Substitutions in a minibinder against ribosomal protein L11 methyltransferase

The starting design was a 68-residue minibinder that lay against ribosomal protein L11 methyltransferase from Gammaproteobacteria, using a helix and a pair of strands. All structures and binding outcomes here came from prediction and scoring, not from measurement.

Target sequence: MQQWHQLEFTLKSKFFDIVEDYLFNNHAGSVTRIDKSDDIVSIVVLYENHHNIELIITILEQEFKDILTSQINYEVIKDQQWEAAWLYDYEPIEIGKNIVVYPNWRQPPQDNKHTYIIVDPSIAFGCGNHETTKMCLEWLEMYVTKNSTVLDYGCGTGVLAIGAVKLGAKYAEGIDIDPNSIESSQKNAQENGVTEKTQFSDNPPTQKFDLVVANIFSNVLISLVENITTSLKQGGRLALSGIIENQVDEVQEVFTKHGISFEQPKQLGQWFLLDGIKNGF

Starting design: MRARLSRRNLRLLRLILRRQGFNPDYPFRFGVERDPRRNPDRLRVPVVARRPDGSVRAYIVYFRAVRR

In silico complex, binder last:
């Protein structure tokens, strides 16, 4: 039977990174951050091995005395087997007006009521649930037409390229440097019945596109600005996500210098989507 | 670049969700990502879940990254 040692405490939020690093350097299994206010965060840490738990508590109280804003609560937790129940409780997810994301062990209805996208949750299942993926799918829902060509730059599991075709795009392409991403995208496209309208590769795009979506980290967006913007047709539309608040201005500035005119950013939780059009009529 | 949760980290995530008081009959959402500017050896897992009182809460779980 698996046992976990839980420590729970609050601290001044600006010191979270230092304390998180300390906890992981002492072999934490996980660190949970819960924001209480602008200045206070709650931490719940789980340790699998209890051999040093009393020492860890002592050091936290001594080294971080002026940072901690609460006592350290300690509890031993026996791990219960939830695996089967969790899989059955994984519900389809509604996105935008008409998109429903299904796990690949559930059959979506064989009707035309919604746009159904199937994902494999044994791969990192942030694709349909994450704020940036949600905003990108909503963006695609808003702009895809039956004549659209769509590029998913940094496609991962391919959910955005696949979603574009499911929404009615003529053709979608996904690009990623990771061969595991290409393999996953091809498998997911087959499961969604869109293999003939998609292409996934680690090569440069095969054409210019009406719509380009890039849901990747901001430093990668910046490094690829020329590649991304040259992939977009003149007058075409671009969505950039994977961006948090303090990165918005830099990403906007870099892409504006490469001919993109941005609309008001969208926000969901901590995440932003930048929506723009390529200049040069 | 998308990241994955290991089987162990998925088990941990399920335990954490229950300990945070979430009802397994309600939908919950999470993402998995790396943050190379902050700590490239960490996975950042944002979670959005509904509590029994119907309120929606957001929090972040950090795990060690599984090698790609």

On the binder's helix, Leu12, Leu15 and Ile16 covered a patch around target Trp4 and Leu46, flanked by salt bridges from Arg8 and Arg19 to target Glu48 and Glu75. The binder's second strand paired with the target's sheet through backbone hydrogen bonds, Ile60 to target Arg33 and Tyr62 to target Val31. Binder Arg38 and Arg42 met the target's acidic Asp17, Glu20 and Asp21. Each mutant was compared with the parent sequence, meaning the best design up to that point.

(1) V32L left the score essentially unchanged, and the parent sequence was kept. The pose moved, but neither side chain at this binder loop position touched the target consistently.

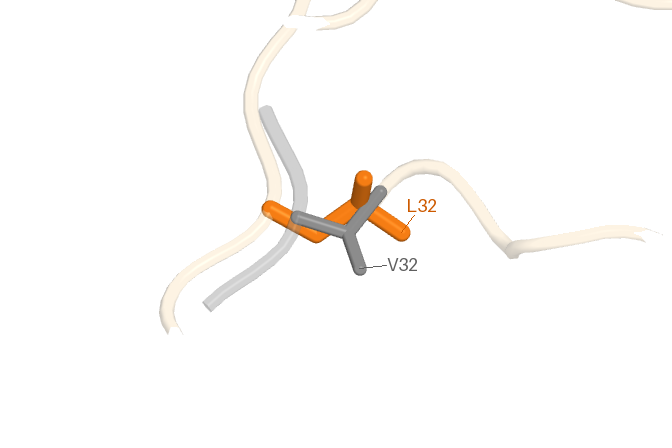
V32L with the old binder overlaid on the new pose and no target residue in range; close-ups show old side chains in gray, new ones in orange and target residues in blue. Dashes in these pictures mark polar contacts in a single prediction; the text follows the consensus of the predictions, so the two can differ.

(2) F30L scored level with the parent sequence and was not retained. The binder's loop phenylalanine had only grazed target Phe125, and leucine made no lasting contact. In the shifted pose, binder Arg38 gained a salt bridge to target Glu20, without evident benefit.

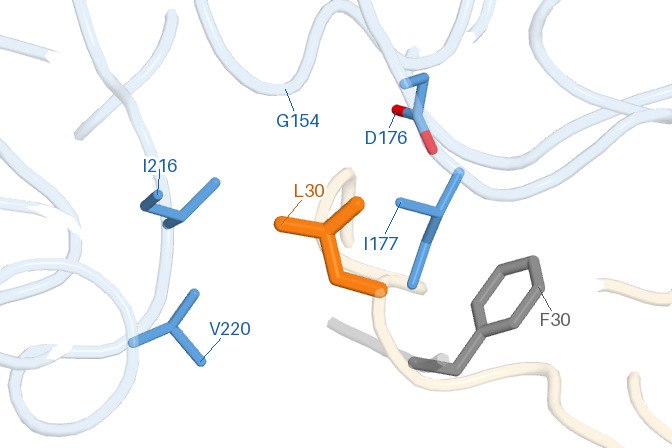
F30L, overlaid on the new pose, with target Asp176, Ile177 and Ile216 among the residues drawn.

(3) R44K was likewise neutral and was set aside. This position on the binder's first strand kept its positive charge and stayed clear of the target. The pose shifted, again joining binder Arg38 to target Glu20.

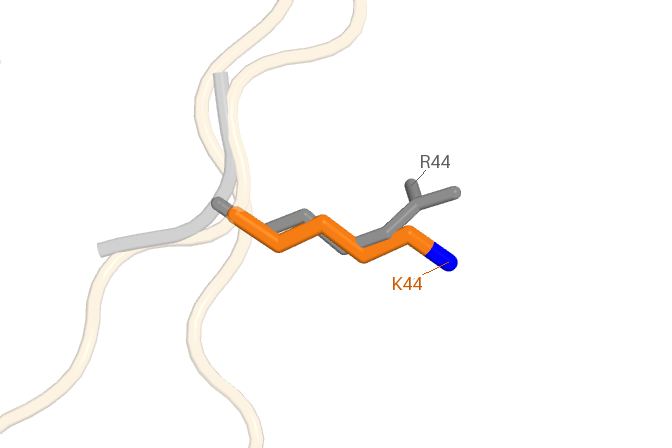
R44K, overlaid on the new pose, with no target residue near enough to draw.

(4) F28P was expected to be a far stronger binder and became the parent sequence. Neither residue at this loop position held a steady target contact. The binder resettled, forming salt bridges from Arg11 to target Asp79 and from Arg37 to target Asp17, although binder Asp35 came near the like-charged target Glu20. Proline restricts the backbone, so it may have helped by setting the loop's shape.

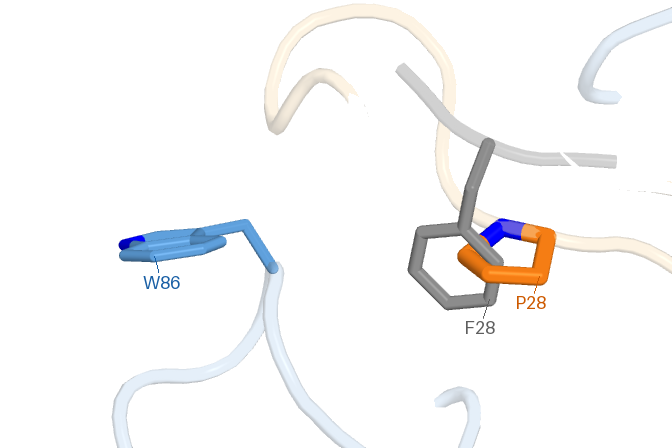
F28P beside target Trp86.

(5) F63L with R64N made no appreciable difference, and neither was kept. On the binder's second strand, leucine rested on target Ser30 as phenylalanine had. Asn64 still lay against target Phe24 but lacked arginine's hydrogen bond to its backbone, and binder Arg42 lost its salt bridge to target Asp21. Those polar contacts appeared dispensable here.

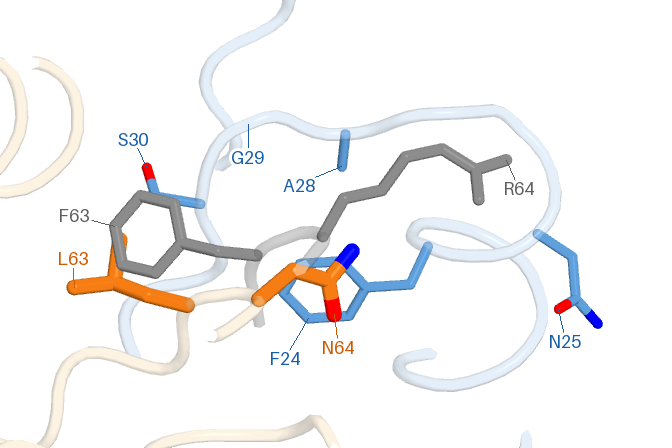
F63L and R64N near target Phe24, Asn25 and Ser30.

(6) F63Y was inferior by the score and was dropped. Tyrosine kept the contact with target Ser30, while a change of pose brought binder Arg2 to target Asn104 and Glu191. The contacts did not explain the decline, though the added hydroxyl may have suited this site poorly.

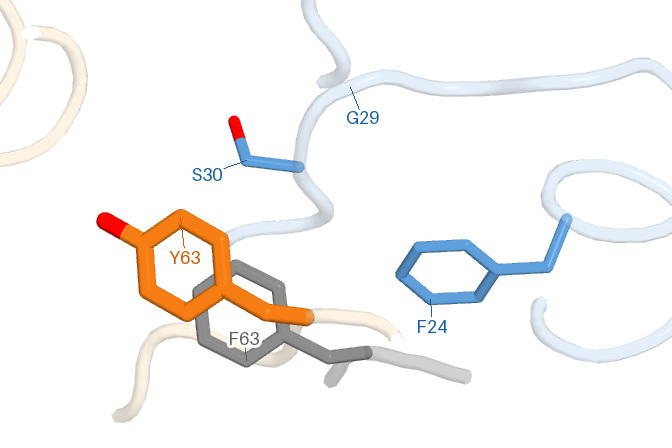
F63Y near target Phe24, Gly29 and Ser30.

(7) P24L with I60V was expected to be a weaker binder, so the parent sequence stood. Val60 preserved the backbone hydrogen bond to target Arg33. In the binder's loop, Leu24 reached target Phe125 where proline had no steady contact, and binder Arg14 and Pro28 joined it there. Meanwhile, binder Leu12 left target Ser30 and Leu46. That loss may have outweighed the new packing, but neither substitution was tested alone.

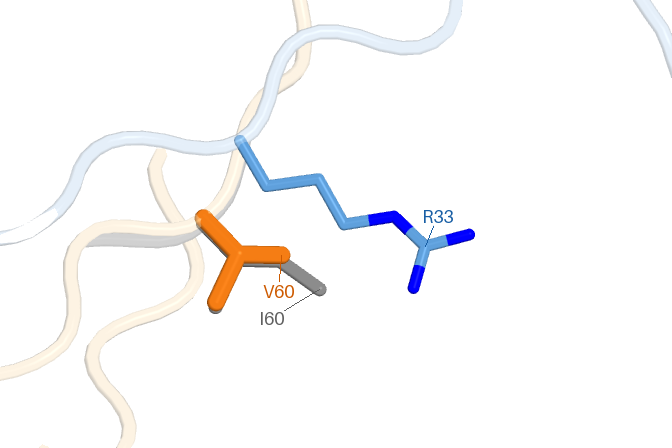
I60V, overlaid on the new pose, beside target Arg33.

(8) D35E neither raised nor lowered the score appreciably and was not adopted. The longer binder loop residue no longer sat near target Glu20. However, binder Arg37 lost its salt bridge to target Asp17, and Arg38 its hydrogen bond to that residue's backbone, perhaps offsetting the relief from repulsion.

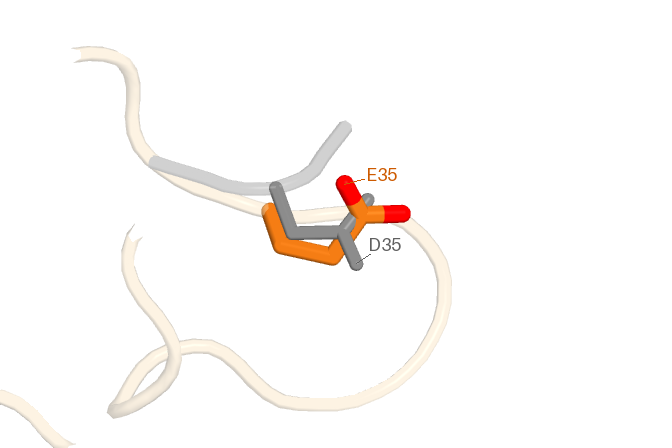
D35E, overlaid on the new pose, with no target residue in range.

(9) R57V was comparable to the parent sequence, which remained in place. Valine removed a positive charge on the binder's second strand that had been close to target Lys36, but formed no steady contact in the altered pose. The repulsion had probably been minor.

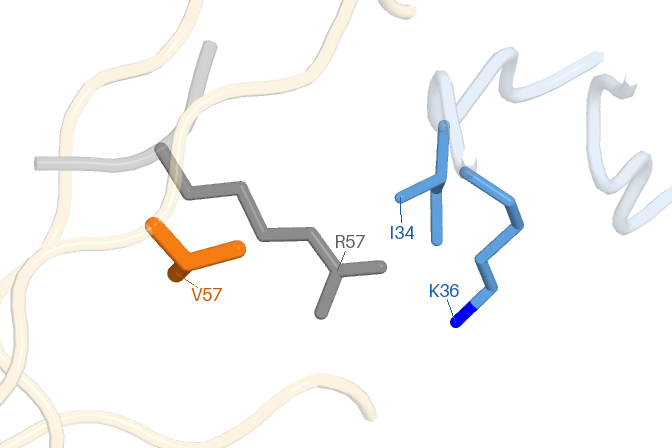
R57V near target Ile34 and Lys36.

(10) R38D also left the score about where it was and was not carried forward. The binder's loop arginine had formed salt bridges with target Asp17, Glu20 and Asp21, besides packing on Asp17 and hydrogen bonding to its backbone. Aspartate kept none of these as the pose shifted. Exposed salt bridges compete with water, which may explain why they seemed to count for little.

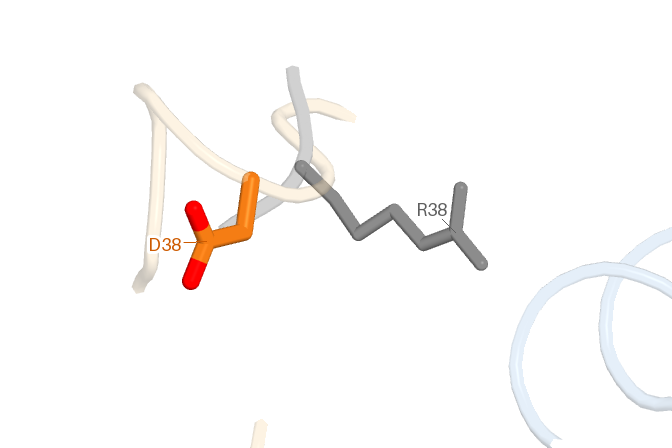
R38D, overlaid on the new pose, with no target residue close enough to show.

(11) L15I with R18S was superior by the score, and both entered the parent sequence. On the binder's helix, Leu15 had touched target Trp4 and Ile77, whereas Ile15 touched Trp4 and Trp82. Ser18 stayed against target Trp82 with much less bulk than arginine, possibly letting the helix seat better. The shift also separated binder Asp35 from target Glu20, Arg37 from target Asp17, and Leu12 from target Ser30. Neither substitution could be credited individually.

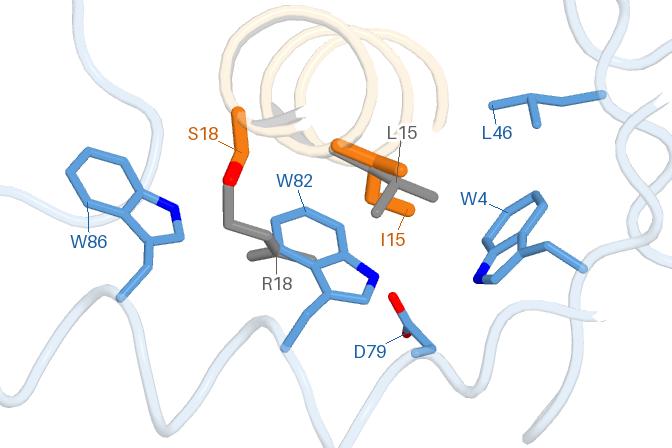
L15I and R18S, overlaid on the new pose, with target Trp4, Leu46, Asp79, Trp82 and Trp86.

(12) I15L with P28V gave what was expected to be a weaker binder and was discarded. The restored binder Leu15 touched target Trp4 and Trp82, just as isoleucine had. Pro28 had brushed target Phe125, and valine brushed Leu87 instead. Binder Leu12 and Val61 gained packing on target Ser30 and Thr32. Losing proline's rigidity was a plausible cause, though the helix substitution could also have contributed.

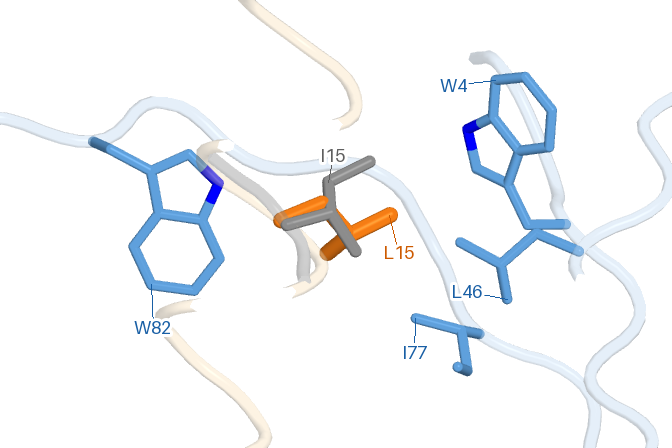
I15L, overlaid on the new pose, among target Trp4, Leu46, Ile77 and Trp82.

(13) L5F proved inferior by the score and was not kept. Leucine in the binder's N-terminal loop had no steady partner, whereas phenylalanine lay against target Trp105 in a shifted pose. This added aromatic contact did not account for the result.

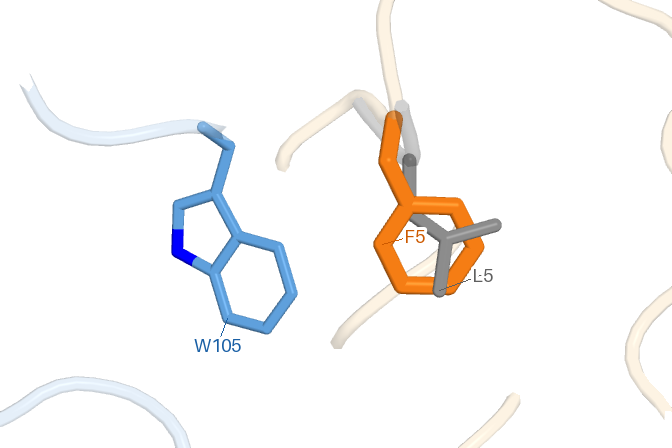
L5F, overlaid on the new pose, beside target Trp105.

(14) F22Y was expected to be a stronger binder and replaced the parent sequence. The binder's loop phenylalanine had rested on target Trp86. Tyrosine hydrogen bonded to Trp86 and to the backbone of target Glu83 and Ala84, while packing against the latter pair. Its hydroxyl probably helped because this loop offered polar partners. As the pose adjusted, binder Arg2, Leu5 and Arg11 gained contacts with target Gln107, Trp105 and Trp4, respectively. Binder Arg11, Leu12 and Arg29 parted from target Asp79, Trp4 and Phe125.

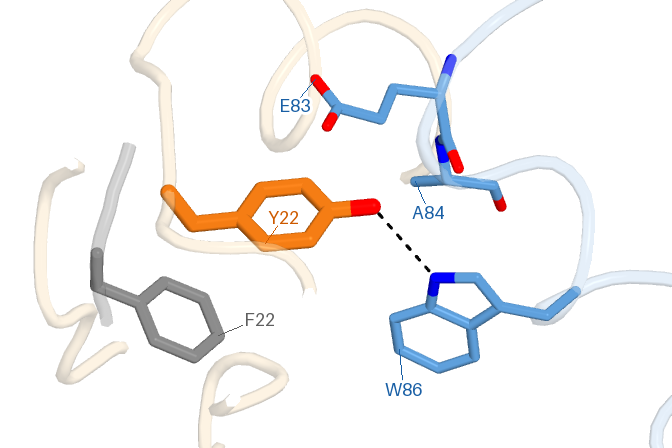
F22Y with target Glu83, Ala84 and Trp86.

(15) G21L with F63Q was far inferior by the score, leaving the parent sequence unchanged. Binder position 21, in a loop, had no steady target contact either way, and Gln63 still touched target Ser30. The pose moved, and although binder Val61 reached target Thr32, binder Arg2, Leu5 and Leu10 lost target Gln107, Trp105 and Leu87. Replacing the flexible glycine may have strained the loop before Tyr22, or a polar residue at 63 may have been unfavorable; the mutant could not distinguish these.

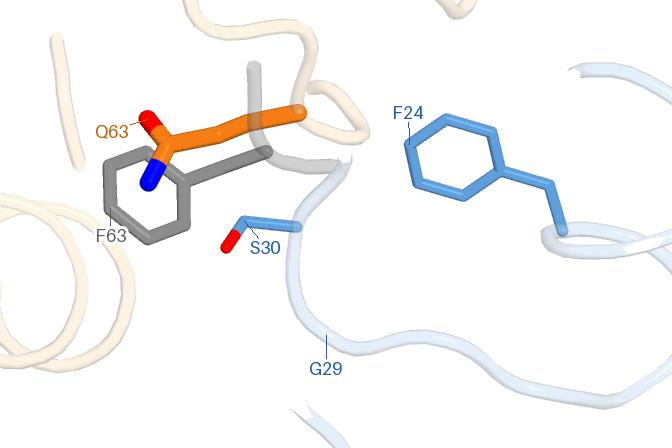
F63Q near target Phe24, Gly29 and Ser30.

(16) L12I was expected to be a weaker binder and was rejected. Leucine on the binder's helix had touched target Gly29, Leu46 and Glu48, while isoleucine touched Trp4 and Gly29. Binder Val61 gained target Thr32, but Arg2, Leu5 and Arg8 lost their packing on target Gln107, Trp105 and Glu48. Branching closer to the backbone probably fitted this site less well.

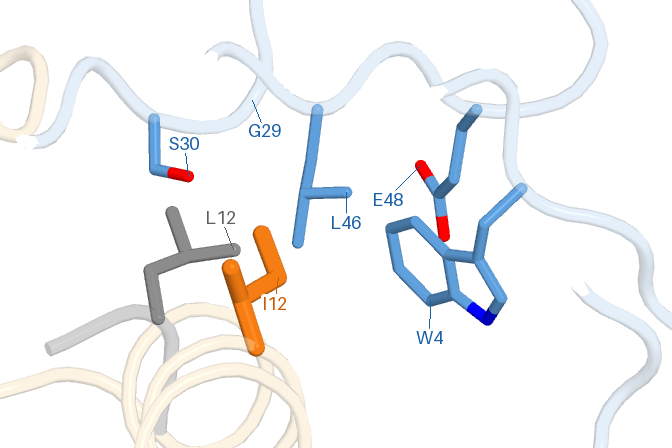
L12I among target Trp4, Gly29, Ser30, Leu46 and Glu48.

The best design was mutant 14, carrying L15I, R18S, F22Y and F28P. It was expected to be a far stronger binder than the starting design, and its interface was predicted with confidence.

Final design: MRARLSRRNLRLLRIILSRQGYNPDYPPRFGVERDPRRNPDRLRVPVVARRPDGSVRAYIVYFRAVRR

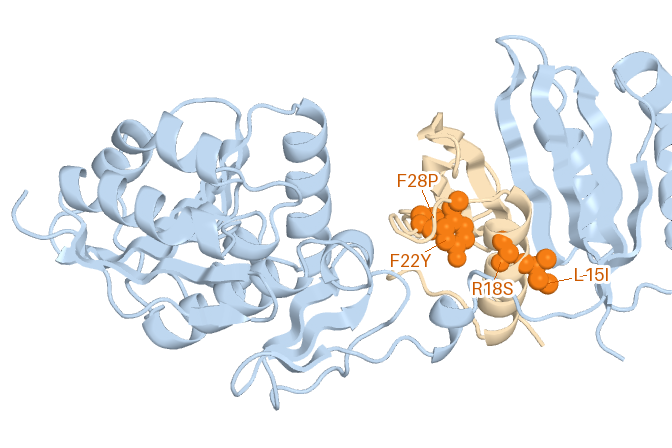
The final complex, with the target in pale blue, the binder in pale orange and side chains that differ from the start as orange spheres.

Overall, the predictions favored a hydrophobic helix face over target Trp4, Leu46 and Trp82, with leucine at binder position 12 and the combination of Ile15 and a small Ser18. They favored tyrosine at 22, for hydrogen bonds to the target loop spanning Glu83 to Trp86, and proline at 28, which finally rested on target Trp86. Backbone pairing through binder positions 60 and 62 persisted, as did the salt bridges from Arg8 and Arg19, though their necessity was not tested. Position 63 appeared to prefer a nonpolar side chain, while changes to charged binder residues 35, 38, 44 and 57 made little difference. The predictions argued against isoleucine at 12, phenylalanine at 5 and tyrosine at 63, and against the pairs P24L with I60V, I15L with P28V, and especially G21L with F63Q.